Q: What is the target, and where is the site?

A: It is a CBM-cenC domain-containing protein from Hymenobacter, possibly just one domain. The site spans strands bearing aromatic side chains and loops rich in polar ones.

Q: The target sequence is: MSFFQSARWRQLGRAAAGALLLGACTDRQPELPPLSAGQQPVLSTSFEGLAGWTAADRLASVTQEHARTGRYALKAGRDLEYSLGYSGRLGDLLPQGALRLRLTAWAFTERPTDALLILQVVRPDQNDHSVVYEKLELGRIVTRSGQWTPVSASVELPAEATPDSQLRLYLWYPNALNFIYLDDVALYREDNY

The starting antibody Fv is: VH: EVQLQESGPGLVQPSQSLSITCTVSGFSLSEYSIHWVRQSPGKGLEWLGVILYFGFKLYNAAFISRLSISKDNSKSQVFFKMNSLQTNDTAIYFCVRLYTSRSPRSYWGQGTLVTVSA VL: DVLMTQTPLSLPVSLGDQASISCRSSQTLETVLGTNRLEWYLQKPGQSPKLLIYKASNRASGVPDRFSGSGSGTDFTLKISRVEAADLGVYYCFQTYDFPFTFGGGTKLEIK

Predicted starting complex, target first:
Amino acid sequence: MSFFQSARWRQLGRAAAGALLLGACTDRQPELPPLSAGQQPVLSTSFEGLAGWTAADRLASVTQEHARTGRYALKAGRDLEYSLGYSGRLGDLLPQGALRLRLTAWAFTERPTDALLILQVVRPDQNDHSVVYEKLELGRIVTRSGQWTPVSASVELPAEATPDSQLRLYLWYPNALNFIYLDDVALYREDNY
Amino acid sequence: EVQLQESGPGLVQPSQSLSITCTVSGFSLSEYSIHWVRQSPGKGLEWLGVILYFGFKLYNAAFISRLSISKDNSKSQVFFKMNSLQTNDTAIYFCVRLYTSRSPRSYWGQGTLVTVSA
Amino acid sequence: DVLMTQTPLSLPVSLGDQASISCRSSQTLETVLGTNRLEWYLQKPGQSPKLLIYKASNRASGVPDRFSGSGSGTDFTLKISRVEAADLGVYYCFQTYDFPFTFGGGTKLEIK
């Protein structure tokens, strides 16, 4: 069974899903789902600061070449197959727990892409066993080059995702000939599932 | 010149732990991920897991309960540990730098034979 | 897990013959943009596997042009146009599309 093509990656933009599935040449972009009033992210960055984003000397993946907000964004691509990765303890991010998370971000590319956005949750007490390994195929969503496109996915947290688990988030762009850029990353608790 | 070399114990008794060190040269572990593969008569080539260049790990689920991979970038060493060995764990163990978008090459260590015998 | 099935398991040949090895995967190895995440390796006796083909059809550096890879999606073929003694050994296909990465069972190329 392949985690990488899991049906559990759910794109929340109805227009984007329809356009991508049909392969239609359309200008319509996906939209981020509306947030509940007063909803706060458990993780948010525009890459102007790197708290929780580690790989100490990986500044090449933090770039000013393209940014949606502020001066910086995260990139992956040629000669940089994996970006700088976020790692954080789940109990610190979700002190009250959660059964489901919503990942939102904005992605930019100059050409069509096979780049992936990866979310993992690992158990350090089980030798970093991935109890969640989800990949979002950005090329199915980002259909217009040269524009920032919103992306989102819903991720279920199984009971094995304990408070001591580590949540990890990063770009993976295998066999890249160009670059993918990511900005304005946020992670939200979903109360209804 | 890119090289990888495994150093392991050779003979291990059942239920004991296996430790193998992969020493690399010609490249930085902060830039390249290292994969582990073994080869046995019963199962051929098996991919065991990876330590990504930024330190994250992915393990083959069949080995998750007993496999640990770590590294020391400053020493150019990757450490492979597997617990609770049984006789069907007898294999040649390789550390591997797989093909990347930067270079259409893969680099394998010479392999180290580990025999698990009572 | 992606199951990789190679046929045949053993391929006896005479030197100078054409050889053809099949590899099938239990799911597509083709990315959104049409890249096939499949590699071919040759392992000679007493040696580590050596990369022959990446992305299903690209020859690795230093690999002779008598080796060619083809196929897409779930069906892949390695061909050797004129087998030489240096080509004898075990051939493996290898997918890098989904974790865990998986190998085919191998095809032994040997003299009749």

How should I read the answers?

A: All structures and binding effects come from computation, not measurement. Numbering is sequential along each chain, and residues without a heavy-chain or light-chain label are the target's. Each trial builds on, and is compared with, the best design so far.

Q: Light-chain Arg37, in CDR-L1, touches Pro174 and hydrogen-bonds to Asn175. Does changing it to Trp improve complementarity?

A: No, predicted binding worsens. The ring touches Asn175 but loses both original contacts, and the antibody shifts, perhaps to accommodate its bulk.

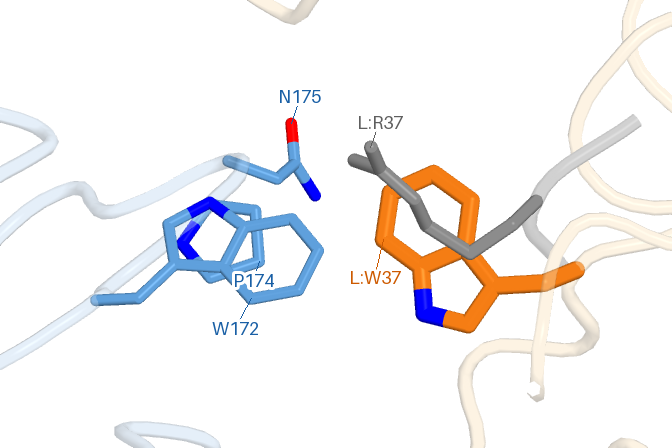
Light-chain Arg37 to Trp near Pro174 and Asn175, with the old side chain gray, the new orange and target residues blue. Here and below, any dashes link polar atoms that lie close in one sampled model; only those that persist from model to model count as bonds in the text.

Q: Heavy-chain Ser33 grazes Tyr82, heavy-chain Phe54 packs against Tyr82 and Tyr170, and light-chain Asp98 salt-bridges Lys135. Is changing them to Met, Ser and Glu, respectively, favourable?

A: Strongly unfavourable, by prediction. No reliable binding position emerges. Lost aromatic packing is one possible cause.

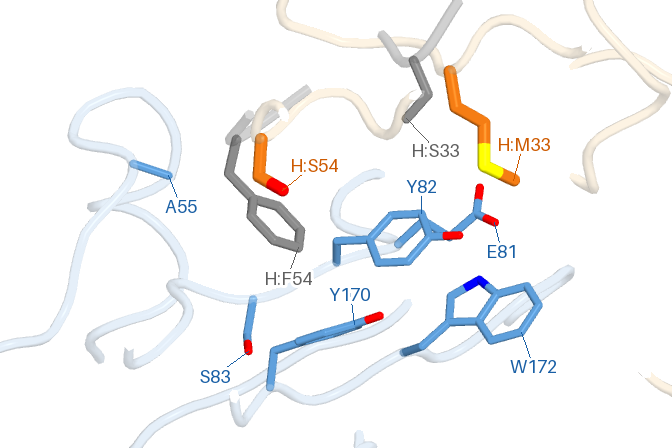
Heavy-chain Phe54 to Ser and Ser33 to Met near Tyr82 and Tyr170.

Q: Heavy-chain Ser101, in CDR-H3, touches Asn175, and light-chain Thr35 skims Asp114. With Asn and Ile there, does the antibody hold on as well?

A: Yes, even better in the model, and both are kept. The new amide hydrogen-bonds to Asn175's backbone, a plausible contributor, while the isoleucine remains peripheral.

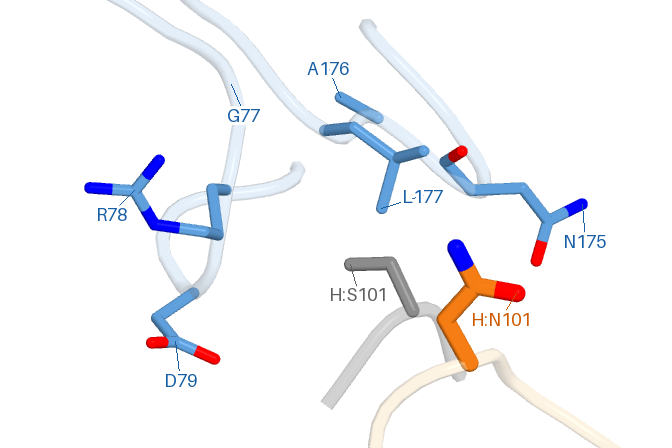
Heavy-chain Ser101 to Asn near Arg78 and Asn175.

Q: Heavy-chain Tyr59, in CDR-H2, bonds to Asn127's backbone and touches Asp128 and His129. Light-chain Thr31 hydrogen-bonds to Asp114. Are Arg and Val there a help or a hindrance?

A: A large predicted hindrance, leaving no dependable placement. Valine lacks threonine's bonding hydroxyl, but either change could be responsible.

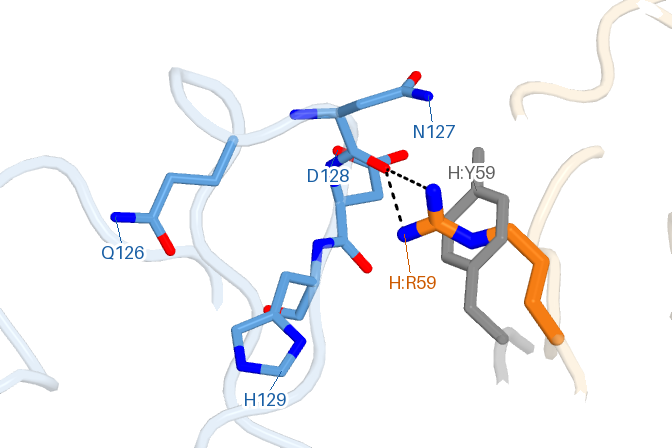
Heavy-chain Tyr59 to Arg near Asn127, Asp128 and His129.

Q: Heavy-chain Leu52 rests against Tyr82. How does changing it to Glu alter recognition?

A: Predicted recognition worsens sharply. The glutamate hardly reaches Tyr82, the antibody shifts, and heavy-chain Lys57 loses its salt bridge to Asp128. A carboxylate probably suits this aromatic patch poorly.

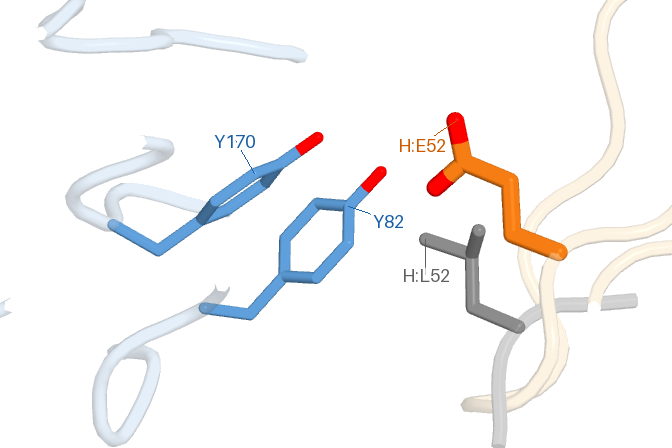
Heavy-chain Leu52 to Glu near Tyr82 and Tyr170.

Q: Heavy-chain Tyr99 bonds to Asn175, light-chain Leu33 lies along Pro112 to Asp114, and light-chain Tyr97 bonds to Lys135 and Glu137. True or false: Arg, Thr and Arg, respectively, change little.

A: False; predicted binding improves, and all three are kept. Heavy-chain Arg99 retains the Asn175 bond, and light-chain Thr33 adds a hydrogen bond to Asp114. Light-chain Arg97 salt-bridges Glu137, despite the nearby positive Lys135 and Arg140. Better pairing with these acids may explain the gain.

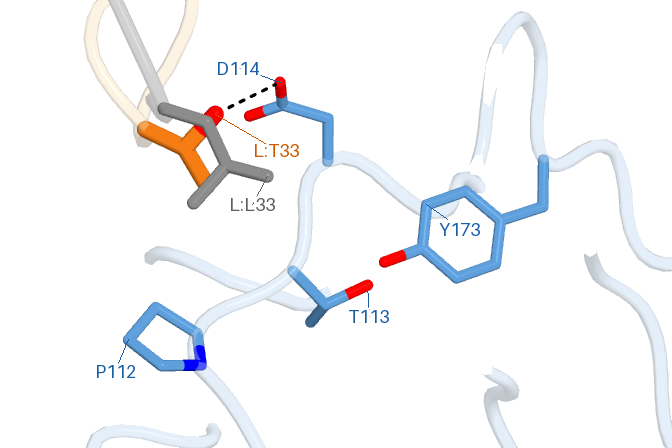
Light-chain Leu33 to Thr near Pro112, Thr113 and Asp114.

Q: Heavy-chain Phe56 packs against Arg168 and Tyr170. Heavy-chain Thr100 grazes Glu81 and Asn175, and heavy-chain Arg102 grazes Asp79. Do Pro, Ser and Thr there improve complementarity?

A: No, modelled binding is far worse. The serine stays marginal and the threonine touches Asp79. Proline loses Tyr170 and constrains the backbone, making it a plausible culprit.

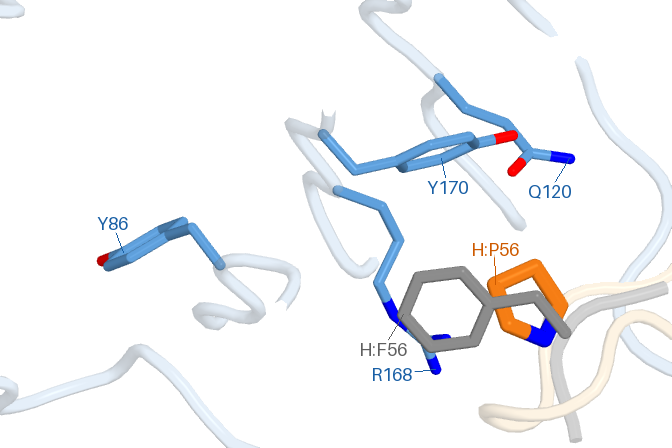
Heavy-chain Phe56 to Pro near Arg168 and Tyr170.

Q: Heavy-chain Phe54 contacts Arg58, Tyr82 and Tyr170, heavy-chain Leu58 contacts Tyr133, and light-chain Arg37 contacts Pro174. Are Tyr, Ala and His there favourable?

A: The prediction is unfavourable. Histidine keeps Pro174, but tyrosine retains only Tyr82 and alanine loses Tyr133. Thinner hydrophobic packing probably contributes.

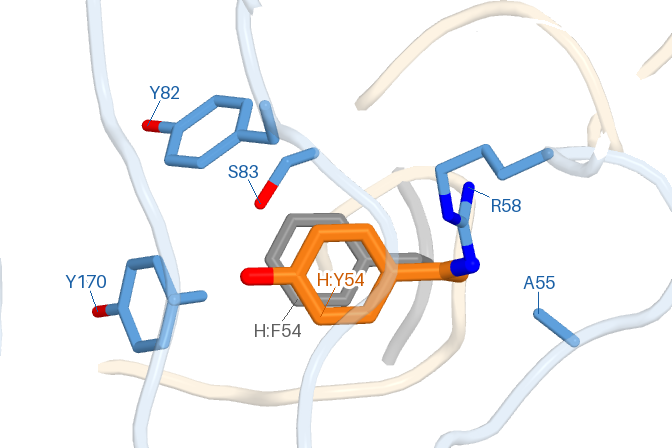
Heavy-chain Phe54 to Tyr near Arg58, Tyr82 and Tyr170.

Q: Heavy-chain Tyr59 lies along Asn127 to His129, and heavy-chain Arg99 bonds to Asn175. With Arg at the first and Tyr back at the second, does the antibody hold on as well?

A: No, its predicted hold is much weaker. The arginine bonds to Asn127 and Asp128's backbone, and the tyrosine bonds to Asn175. Packing against His129 disappears, so extra hydrogen bonds may not replace a well-seated ring.

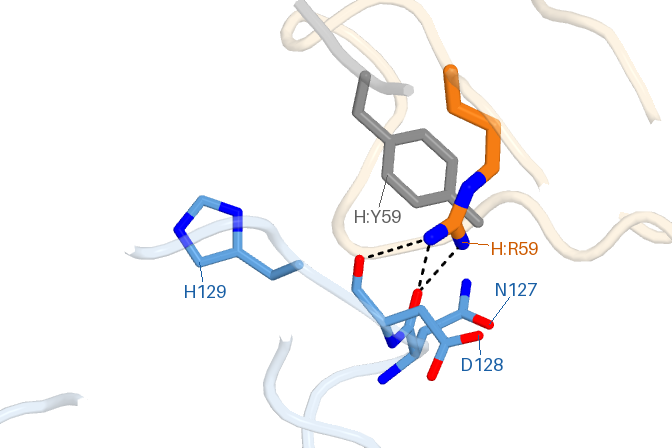
Heavy-chain Tyr59 to Arg near Asn127, Asp128 and His129.

Q: Heavy-chain Tyr53 packs against Arg58 and Tyr82, bonding to the latter's backbone. Light-chain Arg37 touches Pro174. What is your verdict on Leu at both?

A: A predicted help, and both are kept. Heavy-chain Leu53 preserves the packing without the hydrogen bond, while light-chain Leu37 only brushes Asn175. The contacts do not explain the gain.

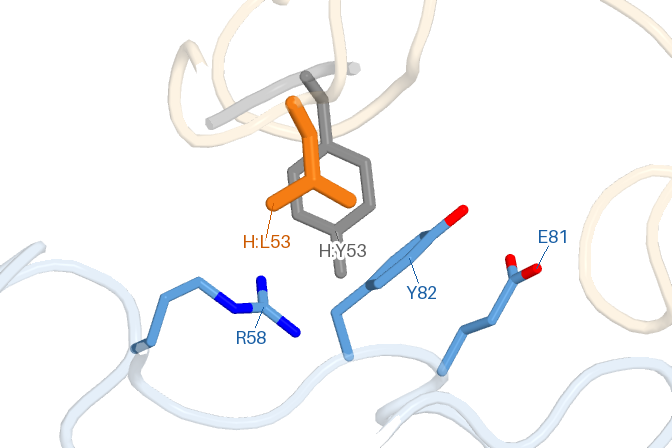
Heavy-chain Tyr53 to Leu near Arg58 and Tyr82.

Q: Heavy-chain Leu52 touches Tyr82 and Tyr170, and heavy-chain Asn101 bonds to the backbone of Asn175 and Ala176. How does Phe at both alter recognition?

A: Computed recognition worsens greatly. Heavy-chain Phe52 scarcely meets Tyr82. Heavy-chain Phe101 packs against Arg78 and Asn175 to Leu177, but its ring cannot supply those hydrogen bonds. Either loss could matter.

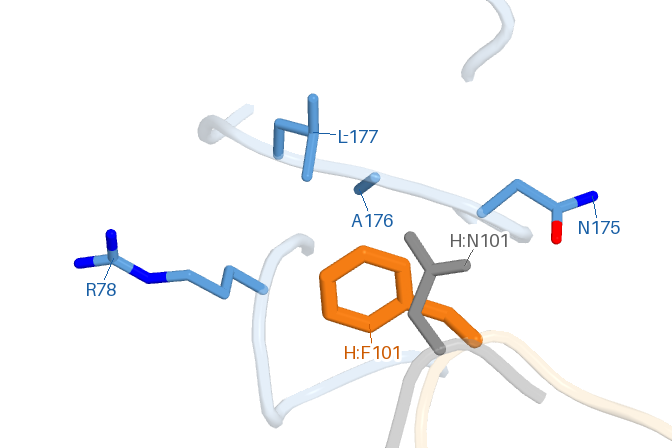
Heavy-chain Asn101 to Phe near Arg78, Asn175, Ala176 and Leu177.

Q: Heavy-chain Thr100 just grazes Glu81. True or false: changing it to Ser alone does very little.

A: False; predicted binding improves, and the change is kept. The serine remains marginal, but neighbouring heavy-chain Asn101 gains hydrogen bonds to Glu81 and Arg78's backbone, while giving up one to Ala176. Removing the methyl branch may let the loop settle better.

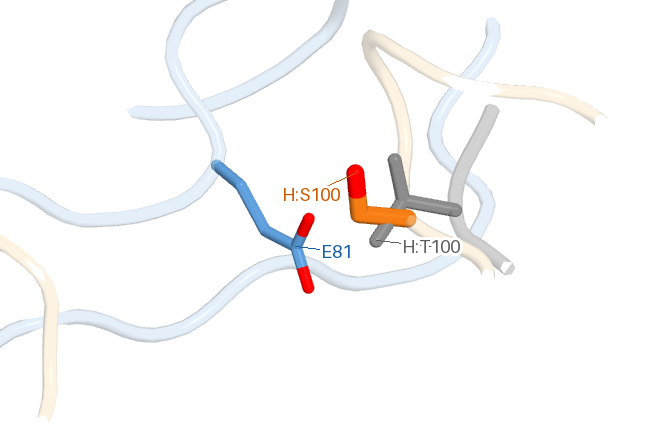
Heavy-chain Thr100 to Ser near Glu81.

Q: Heavy-chain Arg99 bonds to Asn175, heavy-chain Ser100 skims Glu81, and light-chain Phe99 packs against Tyr133 and Trp172. Do Leu, Gly and Gly there improve complementarity?

A: No, predicted binding falls steeply. Heavy-chain Gly100 still skims Glu81, but the other two make no lasting contact. Losing both a hydrogen bond and aromatic packing is the likely cost.

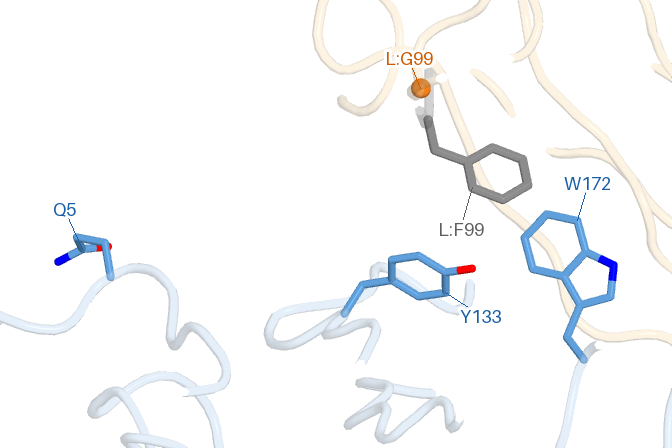
Light-chain Phe99 to Gly near Tyr133 and Trp172.

Q: Heavy-chain Leu52 contacts Tyr82, and heavy-chain Ser100 lies near Glu81. Are Met and Asp there favourable?

A: Unfavourable, in the model. Methionine loses Tyr82 and only brushes Tyr170, while aspartate puts a negative charge beside Glu81, probably causing repulsion.

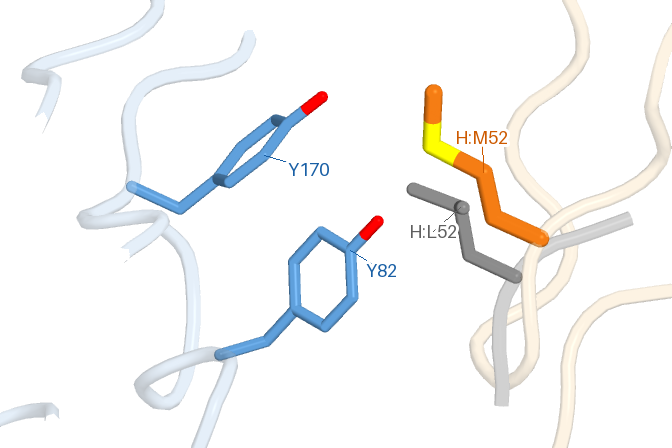
Heavy-chain Leu52 to Met near Tyr82 and Tyr170.

Q: Heavy-chain Ser30 grazes Asp57. Light-chain Val32 touches Glu137, Gly139 and Arg140, and its backbone bonds to Asp114. With Ala and Thr there, does the antibody hold on as well?

A: Yes, about as well by prediction, so the best design so far stands. Alanine stays peripheral. Threonine keeps Gly139 and the backbone bond, suggesting the lost contacts matter little.

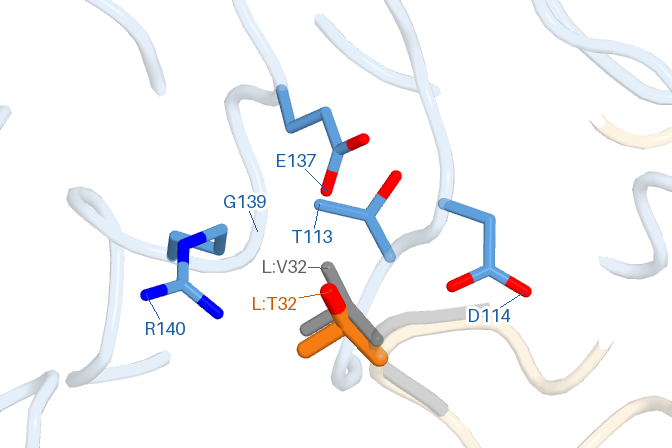
Light-chain Val32 to Thr near Asp114, Glu137, Gly139 and Arg140.

Q: Heavy-chain Leu53 packs against Arg58 and Tyr82, while heavy-chain Tyr59 bonds to Asn127's backbone and touches His129. Are His and Ile there a help or a hindrance?

A: A large predicted hindrance. Histidine keeps the packing and adds a bond to Arg58, but isoleucine loses steady contact, making it the likelier cause.

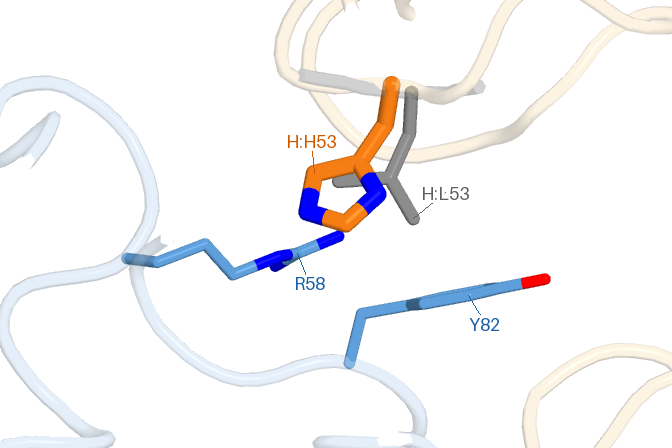
Heavy-chain Leu53 to His near Arg58 and Tyr82.

Q: Which design is best overall?

A: The one carrying heavy-chain Leu53, Arg99, Ser100 and Asn101 with light-chain Thr33, Ile35, Leu37 and Arg97. Its interface is confidently modelled, and it is predicted to bind far better than the start.

Its sequence is: VH: EVQLQESGPGLVQPSQSLSITCTVSGFSLSEYSIHWVRQSPGKGLEWLGVILLFGFKLYNAAFISRLSISKDNSKSQVFFKMNSLQTNDTAIYFCVRLRSNRSPRSYWGQGTLVTVSA VL: DVLMTQTPLSLPVSLGDQASISCRSSQTLETVTGINLLEWYLQKPGQSPKLLIYKASNRASGVPDRFSGSGSGTDFTLKISRVEAADLGVYYCFQTRDFPFTFGGGTKLEIK

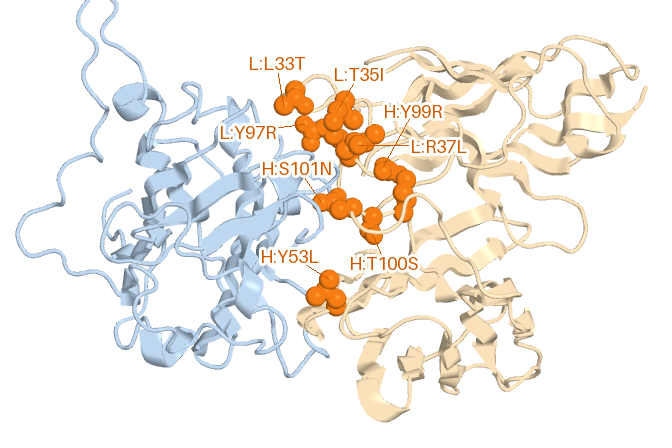
The final complex, with the target pale blue, the antibody pale orange and changed side chains as orange spheres.

Q: What does this target want from a binder?

A: The predictions favour hydrophobic packing on its aromatic residues: heavy-chain Leu52, Leu53, Phe54 and Phe56 across Tyr82 and Tyr170, heavy-chain Leu58 on Tyr133, and light-chain Phe99 on Tyr133 and Trp172. Every trial replacing heavy-chain Tyr59, beside Asn127 and His129, fares much worse, though each includes another change.

Around that core they favour polar partners: small heavy-chain Ser100 beside hydrogen-bonding heavy-chain Asn101, light-chain Thr31 and Thr33 at Asp114, and light-chain Arg97 and Asp98 opposite Glu137 and Lys135.

They most clearly disfavour Glu at heavy-chain 52 and Trp at light-chain 37. Combined changes also argue, less firmly, against removing the core's aromatic rings or placing an acid beside Glu81.